Scientist: The target is an ester cyclase from Haloarchaeobius, possibly just one domain of it. The site is mostly helical, taking in the helix near the start of the chain and a nearby acidic loop. The binder is a nanobody, numbered sequentially.

Target: MATELRVGERSEHVAKKILARQAIQDVFVAGNLDRVDDLFTPDATLHLDCWGTGVTGRRALQRHVTRQHEIFSDCDVTVQSLVIDGDEAMAYCTMRGRHTGMLPVPGRGPFAPTGRIFQVPTVFRFRFDDDQIAEIWRLEDALGVGDQLGLDRRGPRDLVKSLAKTIREGFLRSGD

Starting nanobody: EVQLVESGGGLVQAGGSLRLSCVASGIELRRKMLAWYRQPPGNERDWVATILRRLWDYADSVKGRFTVSRDNAKNTLYLQMNSLEPEDTATYYCWDNQDKIWGQGTLVTVSS

In silico complex, binder last:
């Protein structure tokens, strides 16, 4: 009885580890949107900051992932550690990507693709409900991304050049 | 009464194959998170494979050799084990994660 209860608790940890790993690797990194209905509750909420910014619902989550892959390509992840406590999990990850799309940054303006690769730590926190993920918190090293993409070395002239390039490319695609 | 009953274990030579079955009664397995675990002699129970709706995952030691599947009409979870190795020797258990139910186990012995 006690041994079976302890094994049952470890089995619940395995289930949560599988959900967390597949959410990170298949959805957020690979962009496999078909997995969203299997991994997430219908009203799952992704929290992007401590100010209430986020998305709620499977469809909104899918749109968010799509937008991220329009900005970054060749994404990859190493899950360094993953710990379970109760109905929650936390994963410390190393995230990689290439900056191939337009990157909006509030207050600093959009940045044109740099083509550069970034590799930064990222933390995911999950809360589970009925063998699905109900809440996700994602914390990324945004300053590290900016540094590795060269955005912190860009002056006003570089921003103007980036905007001019974006306008030219948009004009050629839409205005012809 | 709610039960999970494993069968299909036995003695097999290294390189051989076995198919384990886990038949449920008193509950339906459809759409549930189900898993196979194994307990080698003198050791703790280790995760082998999980099926969750349309998702599958396997322990690294069995990837490419084992396949988990489910037949909802027969209310049965399966584990197809190919290219068996002596290290696969264990008592195999099925697990219903949603209902927190273990089967009684079926012994697999792989001889060298």
């Amino acid at each position: 009885m006690a041994t079976e209860l302890r094994v049952g608790e470890r089995s619940e940890h395995v289930a949560k580890k599988i959900l967390a790993r597949q959410a990170i690797q298949d959805v957020f990194v690979a962009g496999n949107l078909d997995r969203v209905d299997d991994l997430f509750t219908p009203d799952a909420t992704l929290h992007l900051d401590c100010w209430g910014t986020g998305v709620t619902g499977r469809r909104a989550l899918q749109r968010h992932v799509t937008r991220q892959h329009e900005i970054f390509s060749d994404c990859d992840v190493t899950v360094q550690s993953l710990v379970i406590d109760g109905d929650e999990a936390m994963a410390y990850c190393t995230m990689r990507g290439r900056h191939t799309g337009m990157l909006p940054v509030p207050g600093r303006g959009p940045f044109a693709p740099t083509g550069r690769i970034f590799q930064v730590p990222t933390v995911f926190r999950f809360r589970f409900d009925d063998d699905q993920i109900a809440e996700i918190w994602r914390l990324e090293d945004a300053l590290g991304v900016g540094d590795q993409l060269g955005l912190d070395r860009r002056g006003p002239r570089d921003l103007v050049k980036s905007l001019a390039k974006t306008i030219r490319e948009g004009f050629l695609r839409s205005g012809d | 009464e709610v039960q999970l009953v494993e069968s299909g274990g036995g003695l097999v030579q290294a390189g051989g194959s076995l198919r384990l079955s886990c038949v449920a009664s008193g509950i339906e397995l459809r759409r549930k998170m189900l898993a196979w675990y194994r307990q080698p002699p003198g050791n703790e129970r280790d995760w082998v494979a999980t099926i969750l709706r349309r998702l599958w995952d396997y322990a690294d030691s069995v990837k490419g050799r084992f396949t988990v599947s489910r037949d909802n009409a027969k209310n049965t979870l399966y584990l197809q084990m190919n290219s068996l190795e002596p290290e696969d020797t264990a008592t195999y258990y099925c697990w219903d994660n949603q209902d927190k139910i273990w089967g009684q186990g079926t012994l697999v012995t792989v001889s060298s």

Colleague: All the structures and binding effects here come from computation, not measurement.

Scientist: Judge the L52I+L55Y variant, in CDR2: does binding drop?

Colleague: No, it's predicted to climb. Leu52 hardly reaches the target, whereas Ile52 rests against target Ile18 and Asp131. Tyr55 keeps leucine's packing on target Gln22 and Leu39, reaches Ile18, and hydrogen-bonds to Asp26. Tyrosine plausibly suits this greasy patch with a polar rim, but the pose also shifts, and neither replacement can take sole credit. This becomes the working design.

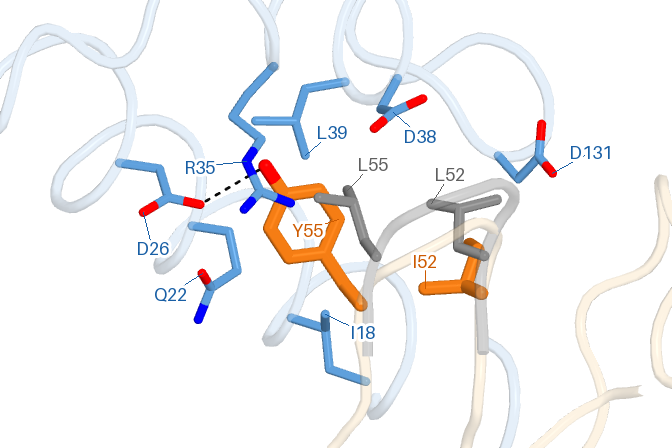
L52I+L55Y near target Ile18, Gln22, Asp26 and Asp131, with old side chains gray, new ones orange and target residues blue. The close-ups each come from a single predicted structure, whose polar contacts are dashed; the text counts only contacts that most of the models share.

Scientist: What's the verdict on R54S+Y55D?

Colleague: Unfavourable, with far weaker predicted binding. Binder Arg54 forms a salt bridge with target Asp38, despite lying near the positive Arg35. Serine can't form that bridge, and Asp55 would replace the ring with a negative charge near target Asp26. That's inference, since the variant has no reliable pose.

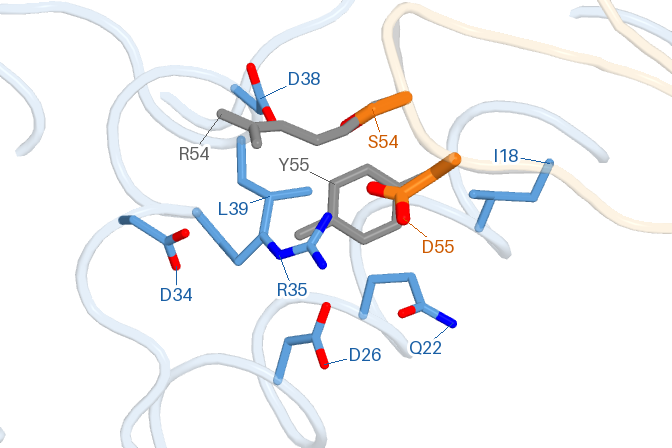
R54S+Y55D laid onto the earlier pose, near target Asp26, Arg35 and Asp38.

Scientist: I'm deciding whether to order I52Y+R53K. Does it bind better or worse than the working design?

Colleague: Worse; predicted binding drops, and its placement is uncertain. Tyrosine may be too bulky for Ile52's spot between target Ile18 and Asp131. Lysine keeps the charge but may not reproduce Arg53's salt bridge to target Asp131 and hydrogen bond to the Asp38 backbone.

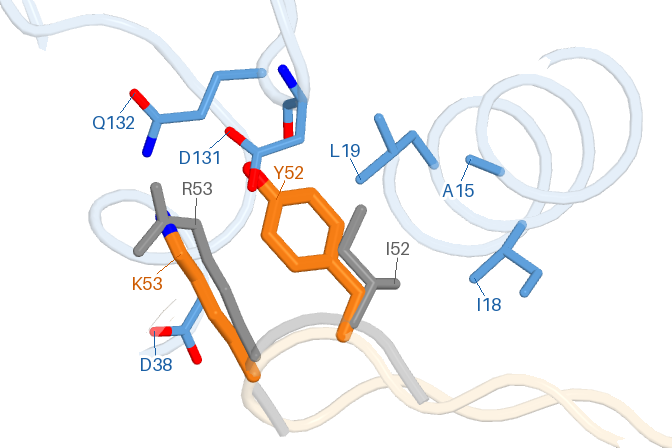
I52Y+R53K laid onto the earlier pose, near target Ile18, Asp38 and Asp131.

Scientist: Does binding drop with R53Y+Y55Q?

Colleague: Yes, it's predicted to drop sharply, with no convincing pose. Tyr53 removes a positive charge between target aspartates. Gln55 can still hydrogen-bond, but probably can't cover target Ile18 and Leu39 as a ring does.

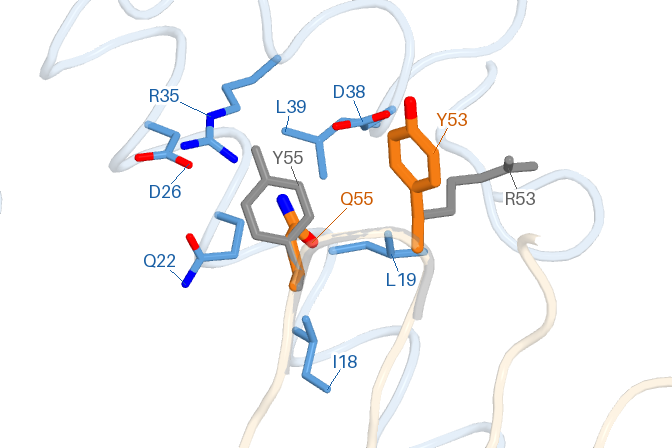
R53Y+Y55Q laid onto the earlier pose, near target Ile18, Gln22, Asp38 and Leu39.

Scientist: What's the verdict on I52K+N97Q?

Colleague: Strongly unfavourable for predicted binding, and no dependable pose emerges. Lysine might pair with target Asp131, but would put a charge where Ile52 meets the hydrophobic Ile18. In CDR3, glutamine lengthens a side chain already against target Ser11. Either could be responsible.

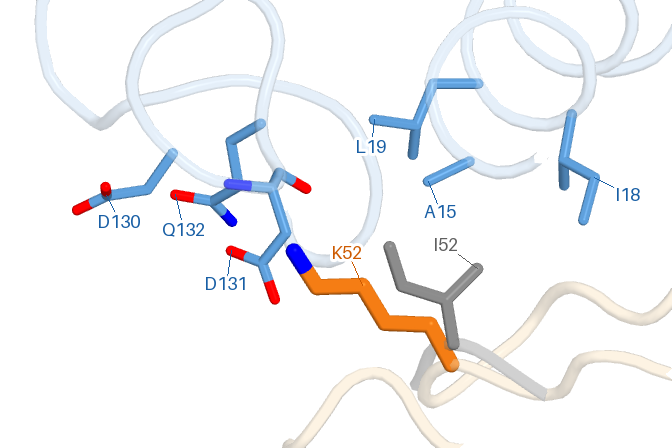
I52K laid onto the earlier pose, near target Ile18, Leu19 and Asp131.

Scientist: Is T50K+R54M better or worse than the working design?

Colleague: Far worse in the prediction, with its position on the target unresolved. CDR2's Thr50 lies against target Val14 and Ile18, probably a poor home for a long, charged lysine. Met54 also gives up the charge that pairs with target Asp38.

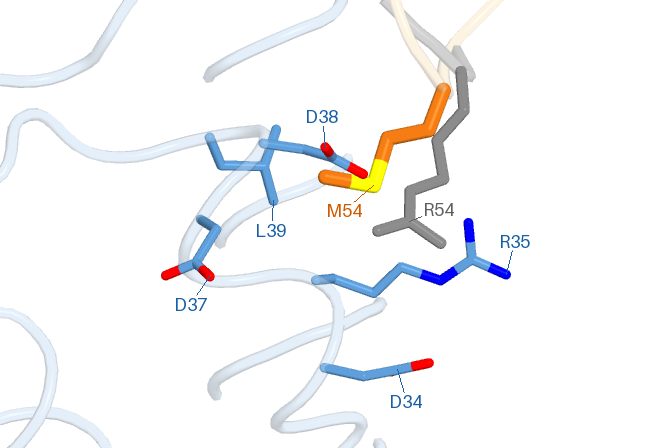
R54M laid onto the earlier pose, near target Asp34, Arg35 and Asp38.

Scientist: Judge E28T, in CDR1: does binding drop?

Colleague: No, it's expected to hold steady. Neither glutamate nor threonine makes lasting contact with the target here, which fits, although some contacts elsewhere rearrange. The working design keeps Glu28.

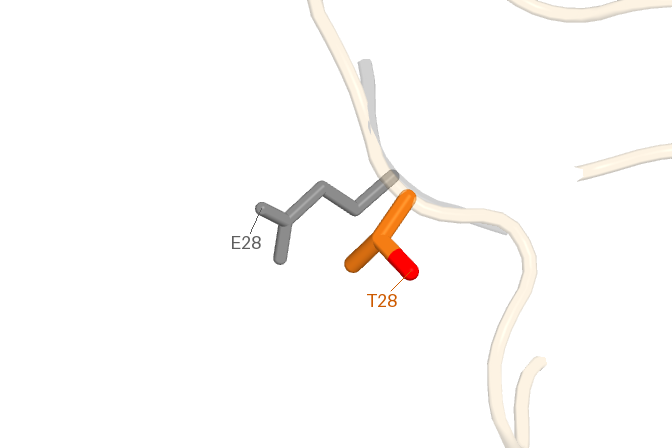
E28T, with no target residue close enough to be drawn.

Scientist: What's the verdict on M33A?

Colleague: Very favourable: predicted binding improves greatly. CDR1's Met33 leans on target Ser11 and Ala15. Ala33 instead nestles against Asp131, with a backbone hydrogen bond. Framework Tyr37 gains a hydrogen bond to the target's Ser11 backbone, and CDR3's Trp95 settles on target Gly8. Removing bulk seems to allow a closer fit, outweighing lost salt bridges, including Arg53's to target Asp131. M33A joins the working design.

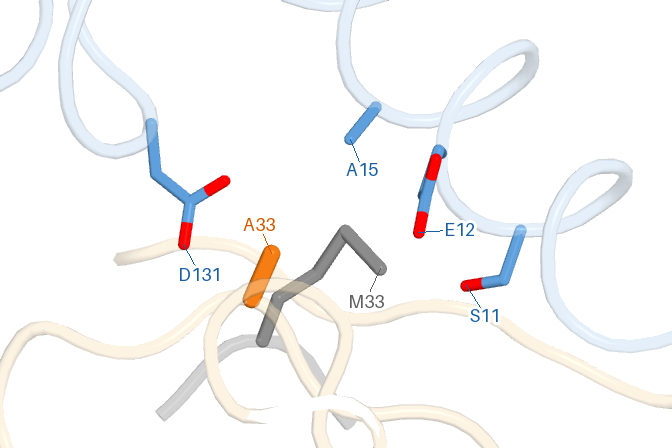
M33A near target Ser11, Ala15 and Asp131.

Scientist: Would T50V bind better or worse, if I ordered it?

Colleague: Neither, it's predicted to be about the same. Thr50 now hydrogen-bonds to target Ser11 and touches Val14 and Ala15. Valine, similar in shape, loses that bond but packs against Ser11 and Val14. Size may matter more here than the hydroxyl. Thr50 stays.

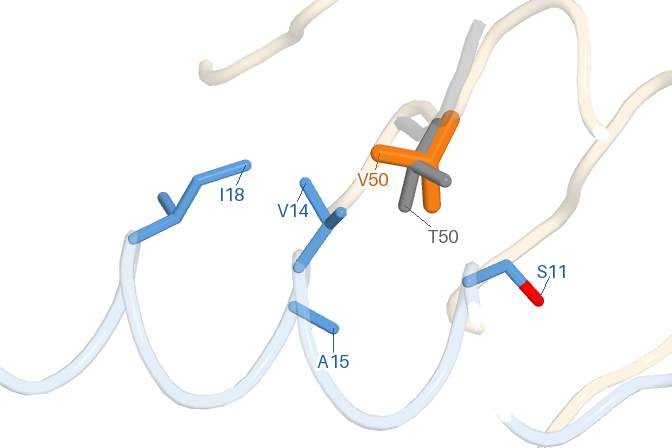
T50V near target Ser11, Val14 and Ala15.

Scientist: Does binding drop with A35D+Y55F?

Colleague: Yes, modelled binding drops. CDR1's Ala35 only grazes target Ser11, and aspartate adds a hydrogen bond to it. Yet binder Ala33 loses its hold on target Asp131, and Tyr37 its bond to the Ser11 backbone. Phe55 packs broadly but has no hydroxyl for target Asp26. Crowding at 35, the missing hydroxyl, or both could explain it.

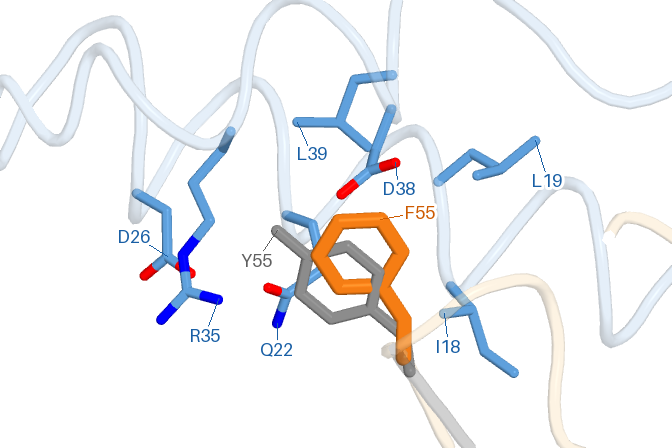
Y55F near target Ile18, Gln22, Asp26 and Leu39.

Scientist: What's the verdict on A35V alone?

Colleague: Unfavourable, with weaker predicted binding. Valine, like alanine, only brushes target Ser11, while binder Tyr37 loses its packing on Ser11 and Trp95 its packing on Gly8. New salt bridges elsewhere don't compensate. Together with the aspartate variant, this suggests little spare room at binder position 35.

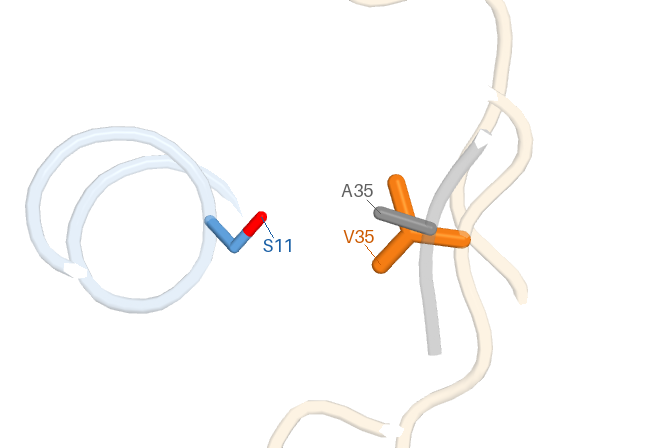
A35V beside target Ser11.

Scientist: Is A33N+D57S better or worse than the working design?

Colleague: Far worse; predicted binding falls steeply. Asn33 hydrogen-bonds to target Ser11 but abandons alanine's contact with Asp131, and binder Ile52 comes off target Ile18. In CDR2, Ser57 touches Ile18 just as aspartate does. I suspect position 33, though the lost charge at 57 could contribute.

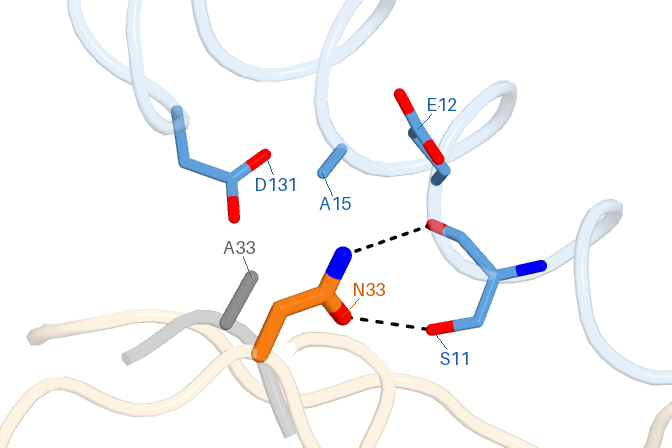
A33N near target Ser11, Ala15 and Asp131.

Scientist: Judge K32I+W95F: does binding drop?

Colleague: Yes, heavily, in the prediction. Trp95 lies over target Gly8 and hydrogen-bonds to its backbone. Phenylalanine still packs there but lacks the ring NH for that bond. CDR1's position 32 stays marginal to target Asp131 but loses its positive charge, and neighbouring Ala33 stops packing on that aspartate. The two effects can't be separated.

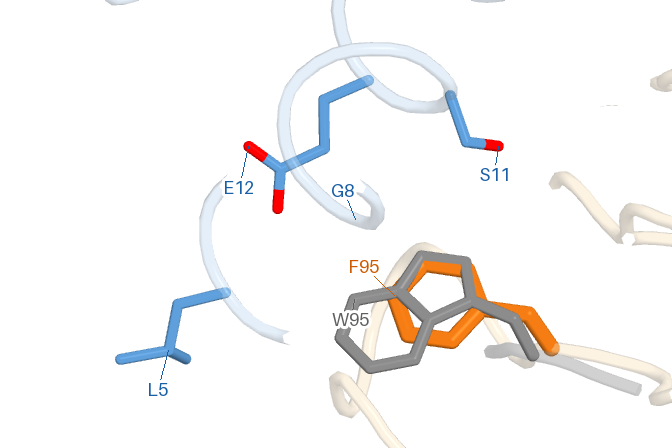
W95F near target Gly8, Ser11 and Glu12.

Scientist: What's the verdict on K32R+L34T?

Colleague: Favourable: predicted binding improves. Arg32 skims target Asp131 as lysine does, and Thr34 loses leucine's faint contact with target Ser11. The contacts don't explain the gain, though an effect on CDR1's shape is possible. Both replacements enter the working design.

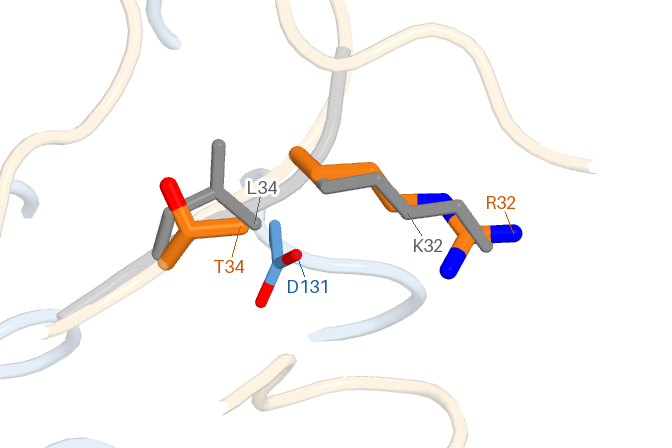
K32R+L34T near target Asp131.

Scientist: I'm considering ordering R54H+N97I. Better or worse?

Colleague: Much worse for predicted binding. Binder Asn97 now hydrogen-bonds to both the side chain and backbone of target Ser11, and isoleucine keeps only the packing. His54 trades the salt bridge with target Asp38 for a hydrogen bond. Binder Trp95 also loses its bond to target Gly8. The weakened polar network is a plausible cause.

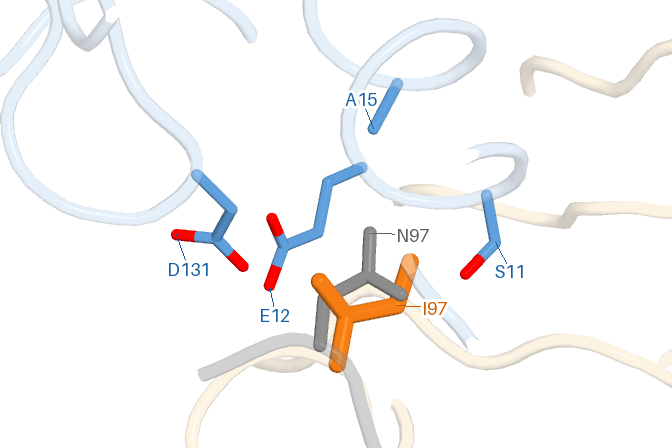
N97I near target Ser11 and Glu12.

Scientist: Does binding drop with A33R+R53K?

Colleague: Yes, a large drop is predicted. Arg33 forms salt bridges with target Glu12 and Asp131, and Lys53 hydrogen-bonds to the target's Asp38 backbone, where arginine packs against that residue. But the pose shifts, and binder Tyr37 loses its hydrogen bonds to the helix backbone. As with methionine and asparagine, extra bulk at 33 may prevent a close fit, although Lys53 could share the blame.

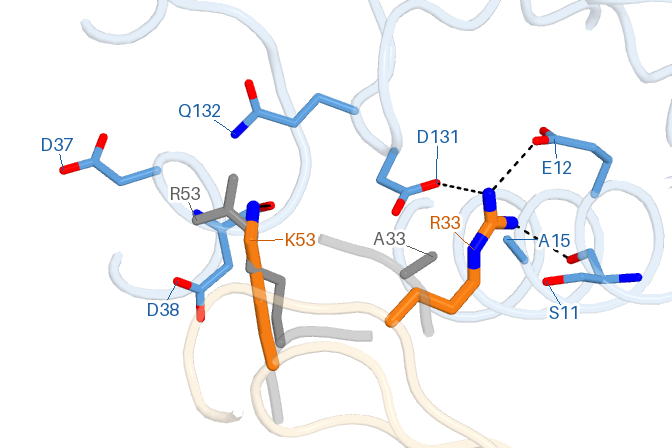
A33R+R53K near target Glu12, Asp38 and Asp131.

Scientist: What's the verdict on R31N+Q98K?

Colleague: Neutral. Predicted binding is essentially unchanged. CDR1's position 31 stays on the fringe of target Asp131. In CDR3, Lys98 swaps glutamine's hydrogen bond and packing with target Asp130 for a salt bridge, perhaps an even trade. Neither replacement is kept.

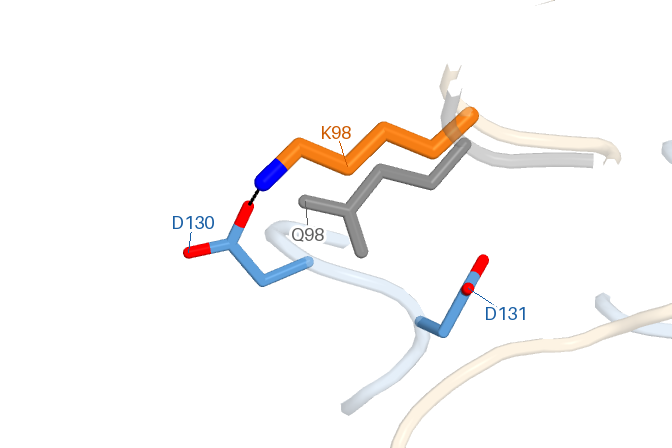
Q98K near target Asp130 and Asp131.

Scientist: Which design comes out best overall?

Colleague: The one carrying K32R+M33A+L34T+L52I+L55Y. It's predicted to bind far better than the starting nanobody, with a confidently modelled interface.

Its sequence: EVQLVESGGGLVQAGGSLRLSCVASGIELRRRATAWYRQPPGNERDWVATIIRRYWDYADSVKGRFTVSRDNAKNTLYLQMNSLEPEDTATYYCWDNQDKIWGQGTLVTVSS

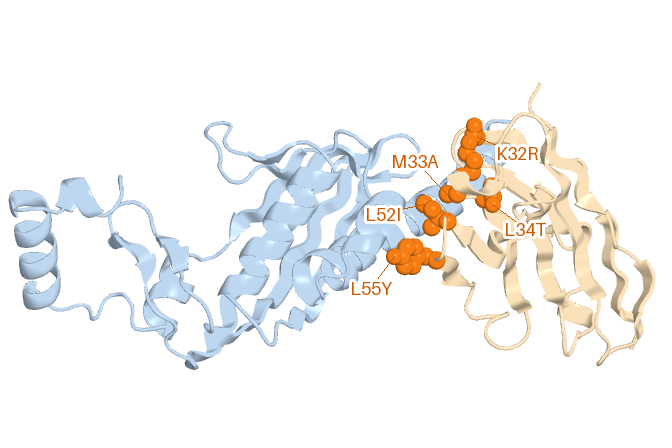
The final complex, with the target pale blue, the binder pale orange and side chains that differ from the start as orange spheres.

Scientist: So what does this target want from a binder?

Colleague: The predictions favour a close fit along the target's first helix, around Val7, Gly8, Ser11 and Val14. The binder covers it with aromatic Tyr37, Trp47, Trp95 and Trp102, while Tyr37, Trp95 and Asn97 hydrogen-bond to its backbone. Alanine is favoured at binder positions 33 and 35, with Ala33 against target Asp131, and either threonine or valine serves at 50.

Further along, the best design puts hydrophobic Ile52 on target Ile18 and Leu19, and Tyr55 on Ile18, Gln22 and Leu39, hydrogen-bonding to Asp26 and Arg35. Binder Arg53 and Arg54 meet target Asp38, and Arg45 and Lys100 pair with target Glu4 and Glu12. Arg32 and Thr34 are favoured together, for unclear reasons.

The predictions argue against bulk at binder positions 33 and 35, even when it adds a hydrogen bond or salt bridge. More tentatively, since these replacements come in pairs, they disfavour lysine at 50 or 52, tyrosine at 52, replacing Arg53, Arg54 or Tyr55, and removing the hydrogen-bonding groups at 95 and 97.